A nanobody against a clostridial DUF3343 protein, step by step

The starting design is a 119-residue nanobody that sits against a strand and a neighbouring helix of its target, a DUF3343 domain-containing protein from Clostridia.

Target sequence: MIQKIPRYLLTFHSTSGAIAVERFCKKHKIPGRLIPVPREISASCGLSWAVEAEQEKCLTQVELEFEDEIEGKWLLDI

Starting nanobody: EVQLVESGGGLVQPGGSLRLSCAASGRKWVSFDRGWFRQAPGQEREFVALITAIKGRTDYSDSAKGRFTISRDNAKNTVYLQMNSLKPEDTGVYFCAARRLRRDDYLYWGQGTQVTVSS

This is the structural model for those sequences.
């Protein structure tokens, strides 16, 4: 059984933005991972950056650094 | 799904002030840019002001600059439009709208609040 838990997702204007965020987070050891955009979300590209909801504060640096690449921020149980 | 509810409209004398509020609610979409638009009878809806979600950058129409101020209260998920030095030409229905970050297409709109500036 797949457990769904609350997660914050960042969606992006383009795939290059999503990949840049992944590279940045790996370099800076920021929690999260790329996942396909869930069906519930309409987004310009098919990749999203996901973190568990309790780790939302880890997204602050990412949001500020990648303001121009981020299209939306979502809270879903996935 | 985001619901936007405007409040704070009313009747005011020229030179007066009003503060409009736009409360947002919804379950999934938690970060979005918000703007104010207005529409006078027989006219197209026109841009008034914008505040961005992440850095809080603001933009104003020429008619709003210097008189109106857009601001946000993140704790209440509410955006405000402080309108000072109101003129009869500011009369109209004011709409709050939400867009994806850094996109010019507004996906969700409130029902609007009437602002009337007259003696």
């Amino acid at each position: 059984m797949i457990q769904k838990i609350p997660r914050y997702l960042l969606t992006f204007h383009s795939t290059s933005g999503a990949i840049a965020v992944e590279r940045f987070c790996k370099k800076h050891k920021i929690p999260g991972r790329l996942i396909p955009v869930p069906r519930e979300i309409s987004a310009s590209c098919g990749l999203s950056w996901a973190v568990e909801a309790e780790q939302e504060k880890c997204l602050t640096q990412v949001e500020l650094e990648f303001e121009d690449e981020i299209e939306g921020k979502w809270l879903l149980d996935i | 799904e985001v619901q936007l509810v405007e409040s704070g409209g009313g009747l005011v004398q020229p030179g007066g002030s009003l503060r409009l509020s736009c409360a947002a609610s919804g379950r999934k979409w938690v970060s979005f840019d918000r703007g104010w638009f207005r529409q006078a009878p027989g006219q197209e809806r026109e841009f008034v002001a914008l505040i961005t979600a992440i850095k809080g950058r603001t933009d104003y129409s020429d008619s709003a600059k210097g008189r109106f101020t857009i601001s946000r209260d993140n704790a209440k998920n509410t955006v405000y439009l402080q309108m000072n030095s109101l003129k009869p030409e500011d009369t109209g229905v004011y709409f709050c709208a939400a867009r994806r970050l850094r996109r010019d297409d507004y996906l969700y709109w409130g029902q609007g609040t009437q602002v009337t500036v007259s003696s």

All structures and effects on binding here are computed predictions, not measurements. Residues are numbered sequentially along each chain, not by an antibody scheme.

All three binding loops take part. In CDR1, residues 28 to 31 run along the target strand, making backbone hydrogen bonds with its K73 and L75. CDR2 faces the helix, where I54 rests on the target and K55 and R57 form salt bridges with target E67. In CDR3, L101 lies against the strand while R100, R102 and R103 pair with the acidic target residues E71 and D68. Each step alters the best design so far, called the template.

The first step is I54→M/R100→Q, and predicted affinity is severely compromised. In the template, I54 lies against target E63, L64 and E67, and R100 pairs with target E71. Methionine is longer and more flexible than isoleucine, and glutamine has no charge to offer an acid. The variant cannot be placed reliably on the target, and either substitution could be responsible.

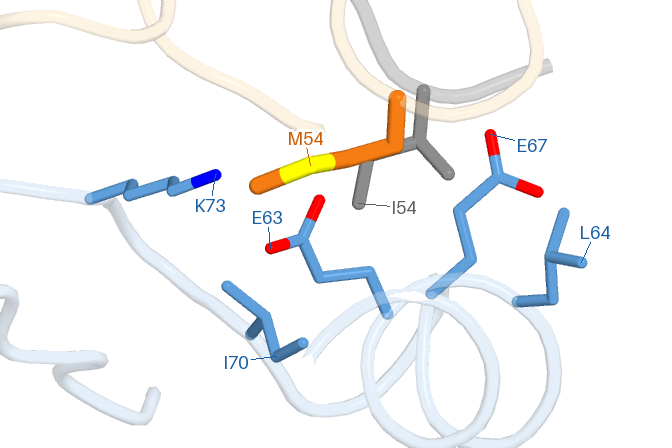
I54→M near target E63, L64 and E67, with the old side chain in gray, the new one in orange and target residues in blue. Dashes in these pictures mark polar contacts in a single prediction; only those that persist from model to model count as bonds in the text.

In the K28→R/R103→V variant, predicted recognition of the target improves. R28 keeps lysine's backbone bond with target L75 and its contact with L76. V103 gives up arginine's hydrogen bond to target S44 and salt bridge with E71, and only grazes H13 and E71, while binder R102 settles against target D68. A smaller residue may let CDR3 sit more comfortably, but the two effects cannot be separated. Both substitutions enter the template.

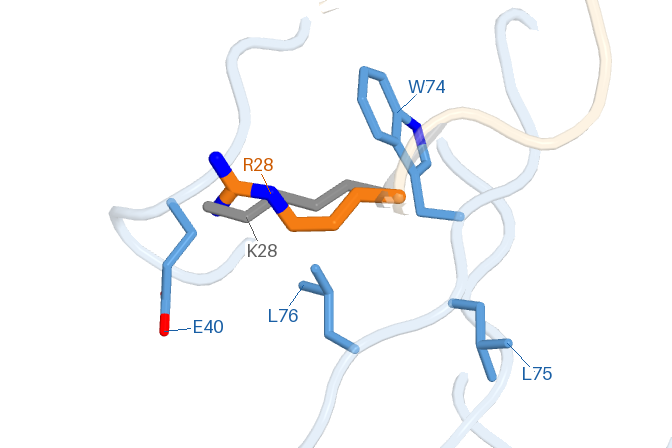
K28→R beside target E40, W74, L75 and L76.

Against this template, K55→R roughly ties on predicted affinity. Both side chains touch target L64 and E67 and form a salt bridge with E67. A hydrogen bond from the binder backbone to E67 gives way to one with the backbone of L64, apparently an even trade. The template keeps K55.

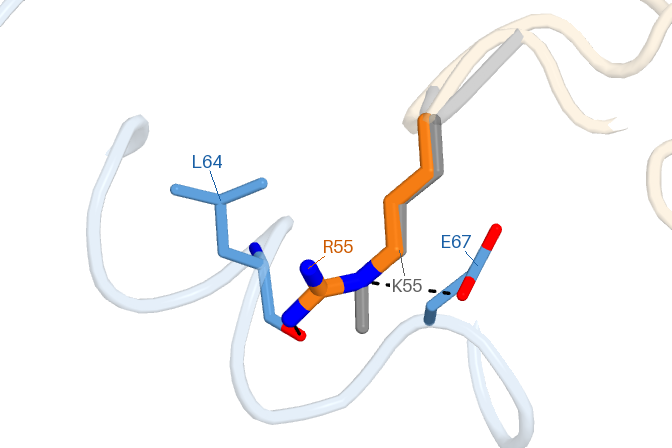
K55→R with target L64 and E67.

With L101→D, the template is expected to remain by far the better binder. Leucine covers target I70, E71 and G72, and its backbone bonds to H13 and E71. The variant has no dependable placement, plausibly because aspartate removes a hydrophobic surface and brings negative charge to an already acidic patch.

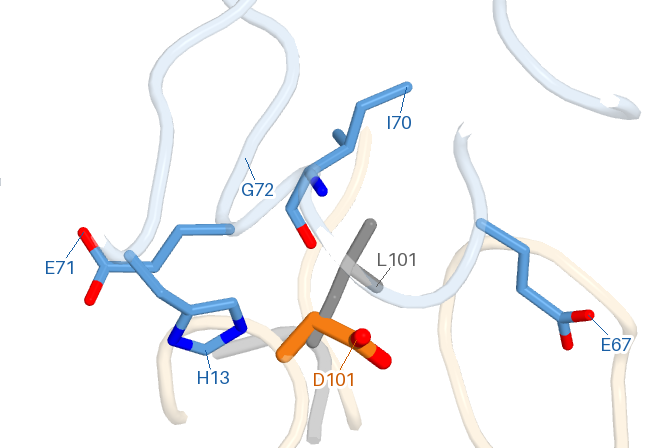
L101→D among target H13, I70, E71 and G72.

For R28→S/V30→I, the model predicts greatly impaired binding. In the template, both positions make backbone bonds to the target strand, with R28 against target L76 and V30 against Y8, K73 and W74. Serine may be too short, or isoleucine too bulky, but the variant's position is too uncertain to tell. Neither is kept.

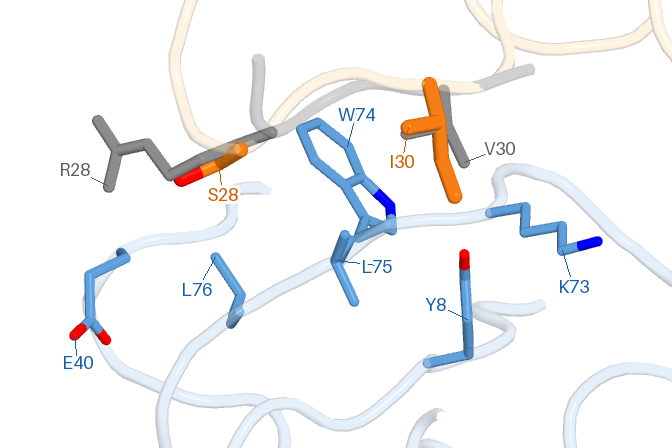
R28→S/V30→I with target Y8, K73, W74, L75 and L76.

R27→Y/S31→G strongly destabilizes the modelled complex. R27 only brushes target L75, whereas S31 lies against target K73 and shares a backbone bond with it. Glycine could loosen this stretch of CDR1, though the tyrosine, which removes a positive charge, may matter too. No clear binding arrangement emerges, and the template stands.

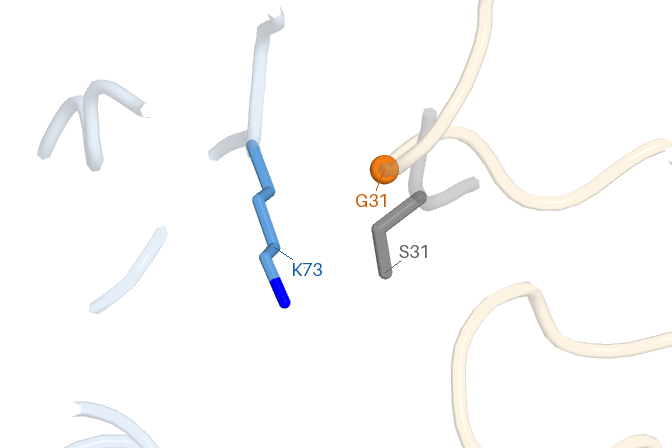
S31→G next to target K73.

Predicted affinity for V30→Y drops sharply. Valine fits against target Y8, K73 and W74 while its backbone bonds to K73. The much larger tyrosine ring probably cannot fit without pushing the two backbones apart, although there is no trustworthy pose to confirm this. V30 stays.

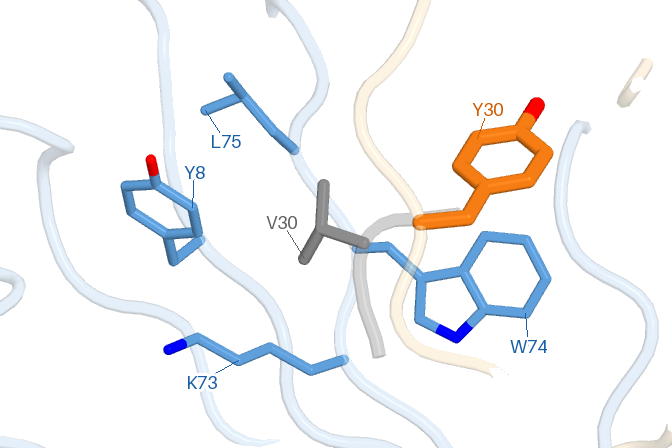
V30→Y among target Y8, K73, W74 and L75.

In the V103→I variant, computed recognition is far poorer than in the template. Valine makes only glancing contact with target H13 and E71, and isoleucine, one carbon larger, presses against both. Crowding is possible, but the contacts alone do not explain so large a loss. Valine is retained.

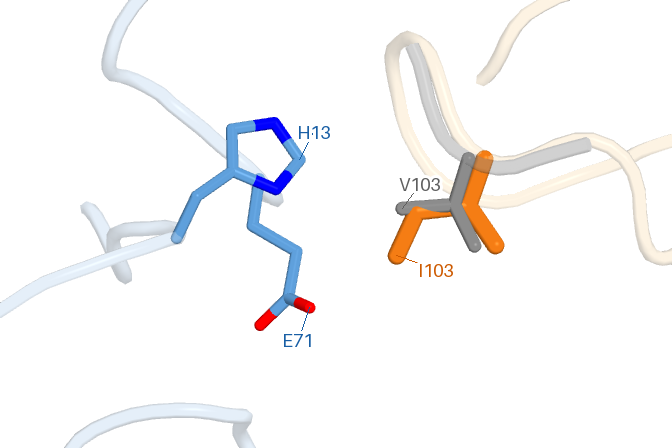
V103→I with target H13 and E71.

R28→T/I54→V loses heavily to the template on predicted affinity. Threonine preserves the backbone bond with target L75 and the contact with L76. The visible change is at the helix, where isoleucine reaches target E63, L64 and E67 but valine only skims L64. Lost packing is a reasonable suspect, though the threonine may share the blame.

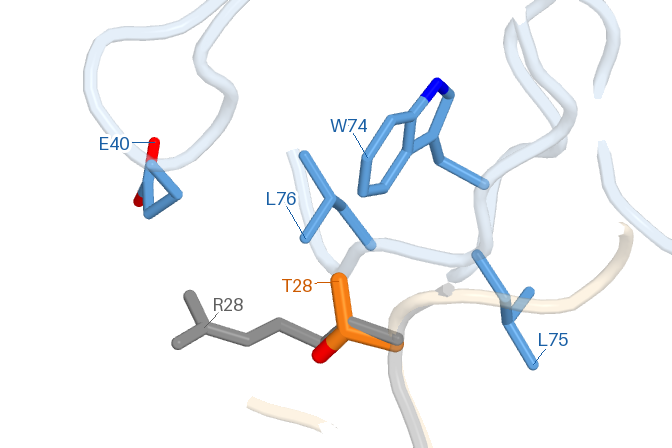
R28→T beside target E40, W74, L75 and L76.

If R28→Y goes ahead, the template is predicted to be much the better binder. Tyrosine keeps the contacts with target L75 and L76 and adds E40 and I41. Elsewhere, binder V30 reaches target L75, and binder R100 gains a hydrogen bond to target S42. These gains do not account for the result. Losing a positive charge near target E40 might, and R28 stays.

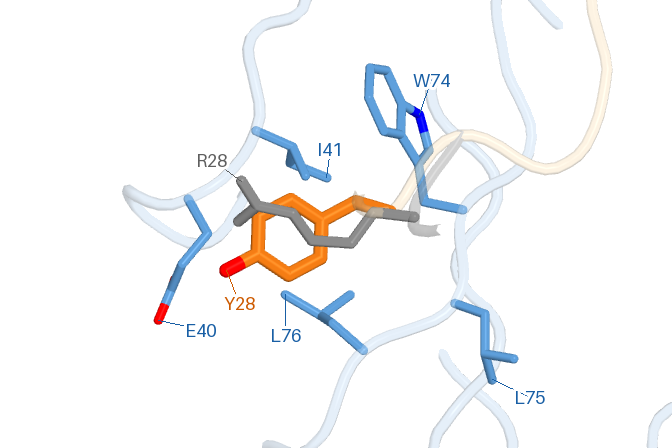
R28→Y with target E40, I41, L75 and L76.

The prediction for R102→K is improved binding. Arginine touches and pairs with target D68, while lysine lies against E67 and forms salt bridges with both E67 and D68. Its compact charged tip may suit the space between these neighbouring acids. K102 joins the template.

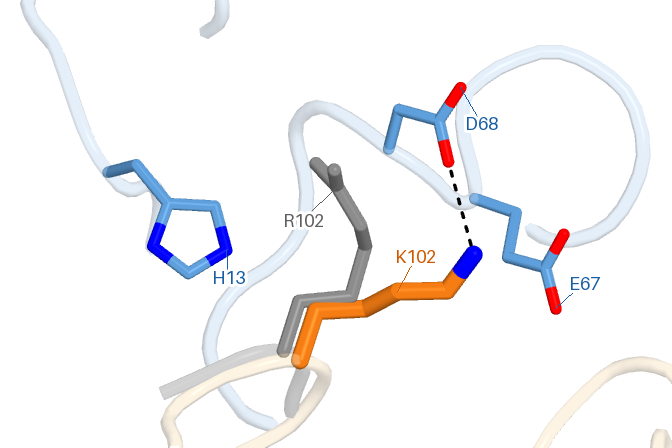
R102→K near target H13, E67 and D68.

R100→F greatly destabilizes the predicted complex. Arginine lies along target E71 and forms a salt bridge with it, which an uncharged aromatic ring cannot do. The variant finds no convincing position on the target, suggesting that this pairing helps anchor CDR3. R100 remains.

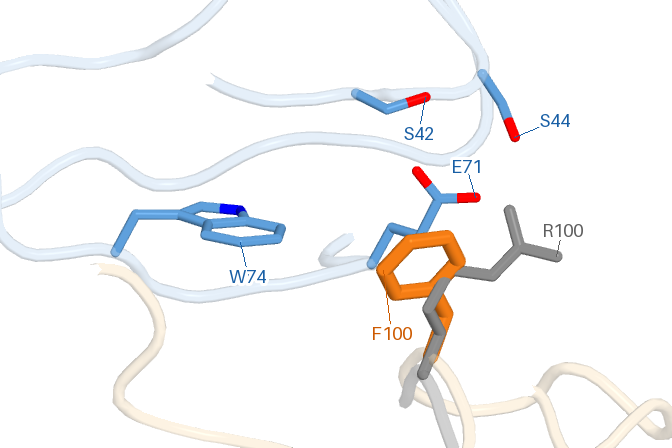
R100→F among target S42, S44, E71 and W74.

Predicted affinity for L101→M improves. Methionine keeps leucine's contacts with target I70, E71 and G72, along with the backbone bonds to H13 and E71, and binder V103 now rests more fully on target E71. A flexible, unbranched hydrophobic chain may let the loop settle closer. M101 is carried forward.

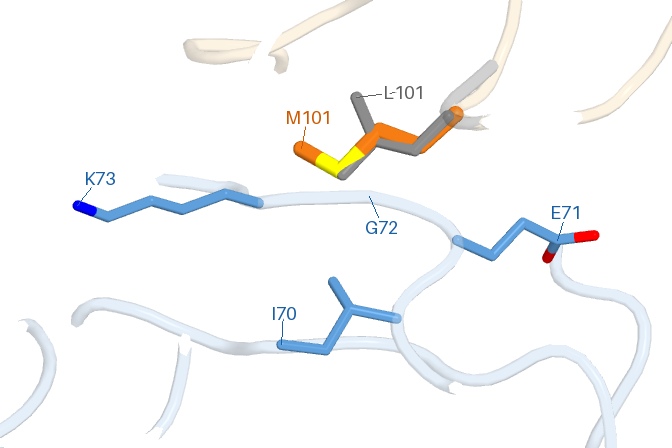
L101→M against target I70, E71, G72 and K73.

In the R28→I/R100→E variant, modelled recognition is far poorer than in the template. Isoleucine replaces the arginine beside target L76, and glutamate replaces the one paired with target E71. Repulsion between the two acids is a likely contributor, but the variant's pose is unreliable and both positions change at once.

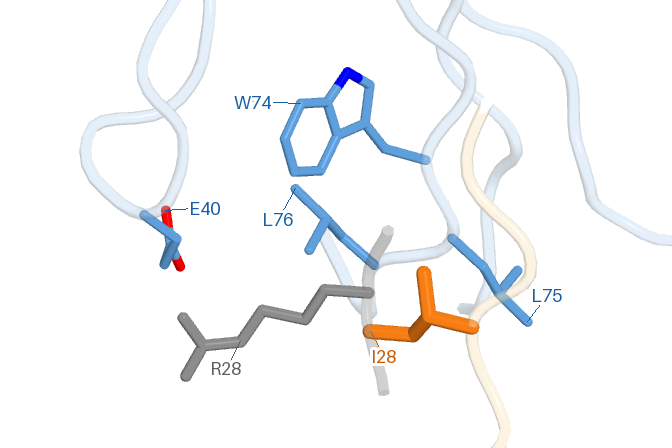
R28→I, with the variant laid onto the earlier design's pose, near target E40, W74, L75 and L76.

Against the template, R57→F/R100→I loses by a wide margin on predicted affinity. The two arginines form salt bridges with target E67 and E71 respectively, and hydrophobic replacements can supply neither. With no credible arrangement for the variant, the cost cannot be divided between them.

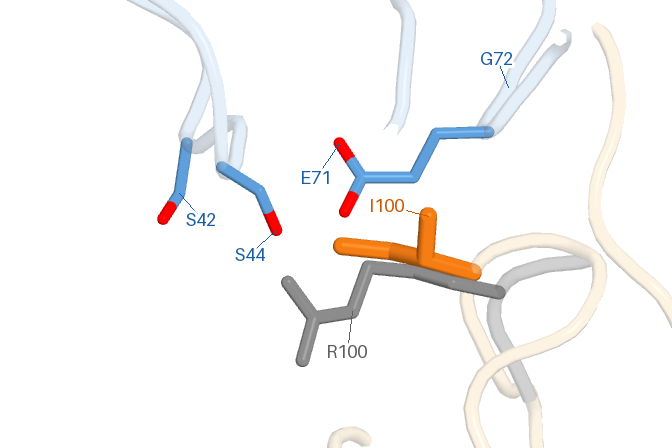
R100→I with target S42, S44, E71 and G72.

With R28→V/I54→Y, the template is expected to stay far ahead as a binder. Its I54 now touches target I70 as well as E63, L64 and E67, and its R28 lies on target L76. Tyrosine may be too large for the helix site, and valine removes both reach and charge. The variant cannot be positioned with confidence, so both ideas are tentative.

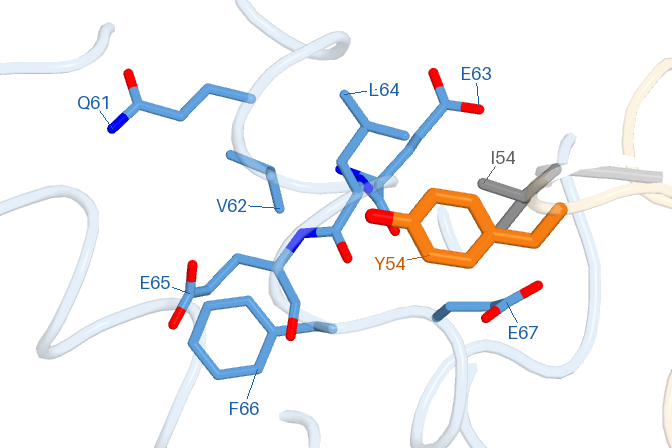
I54→Y, with the variant laid onto the earlier design's pose, along target Q61 to E67.

For R100→H, the model predicts severely impaired binding. Histidine touches target W74 instead of pairing with E71, and binder S31 loses its packing against target K73. Shorter and mostly neutral, histidine seems unable to do arginine's job, in keeping with the other replacements here. The template is unchanged.

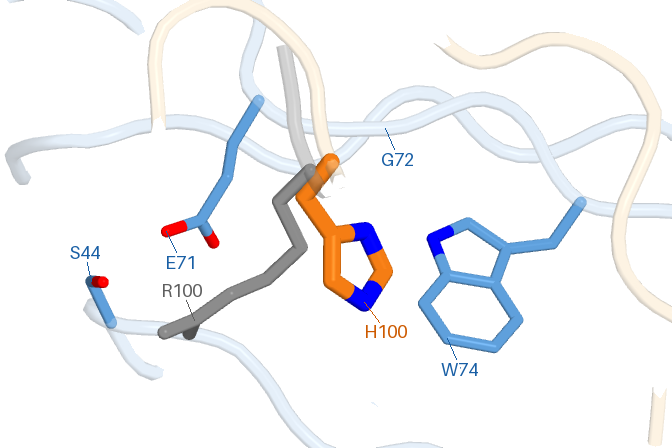
R100→H among target S44, E71, G72 and W74.

I54→V/M101→L strongly destabilizes the computed complex. Valine holds on to target E63 and L64 but loses E67 and I70, while leucine makes the same contacts as methionine. Binder K55 also loses its backbone bond to target E67, and V103 its packing on target E71. Restoring leucine undoes an earlier gain, and the size of the drop suggests that valine adds a cost. Neither is adopted.

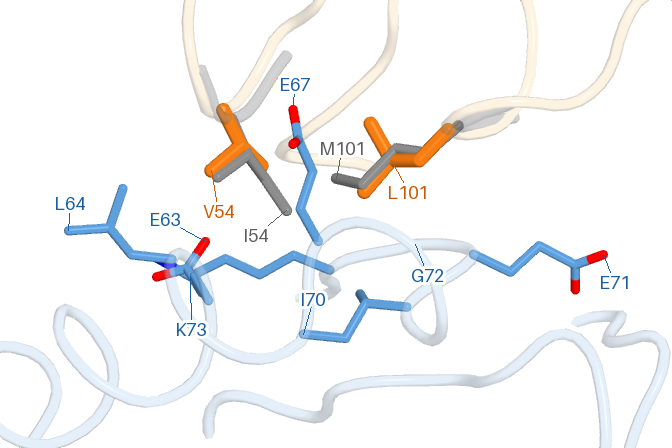
I54→V/M101→L with target E63, L64, E67, I70, E71 and G72.

Predicted affinity for S31→N is badly compromised. Asparagine still touches target K73, but the backbone hydrogen bond that serine makes with it is gone. The larger side chain may shift CDR1 out of line with the strand, and S31 stays.

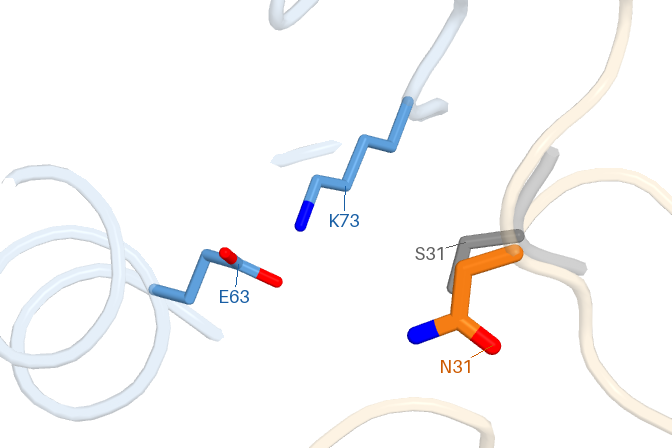
S31→N near target E63 and K73.

The best design overall carries K28→R/L101→M/R102→K/R103→V. It is predicted to bind far better than the starting nanobody, and its interface is modelled with confidence.

Final nanobody: EVQLVESGGGLVQPGGSLRLSCAASGRRWVSFDRGWFRQAPGQEREFVALITAIKGRTDYSDSAKGRFTISRDNAKNTVYLQMNSLKPEDTGVYFCAARRMKVDDYLYWGQGTQVTVSS

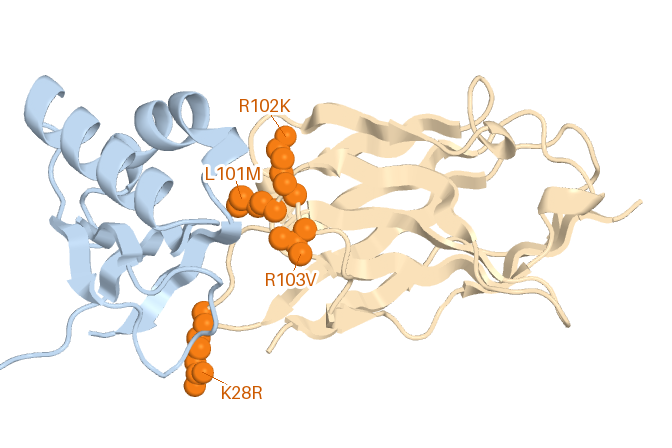
The whole final complex, with the target in pale blue, the binder in pale orange and side chains that differ from the start as orange spheres.

The predictions favor a binder that pairs its backbone with the target strand and meets the nearby acids with positive charge. Binder positions 28, 30, 31 and 101 provide the backbone pairing, with W29 resting on target W74. Compact valine at 30 and serine at 31 are preferred, and the best design has arginine at 28. Arginine at 100, facing target E71, is the clearest charge preference, since every variant without it fares far worse. Target E67 and D68 are met by lysine or arginine at 55, arginine at 57 and preferably lysine at 102, which in the final model touches E67 and keeps its salt bridge with D68.

Among these charges, the predictions favor hydrophobic side chains of particular sizes: methionine at 101, valine at 103 and isoleucine at 54, although position 54 is never changed alone. They argue against acidic residues near target E71, extra bulk at 30 or 31, and tyrosine at 28. More contact is no guarantee of stronger predicted binding, as both Y28 and I103 touch more of the target and fare much worse.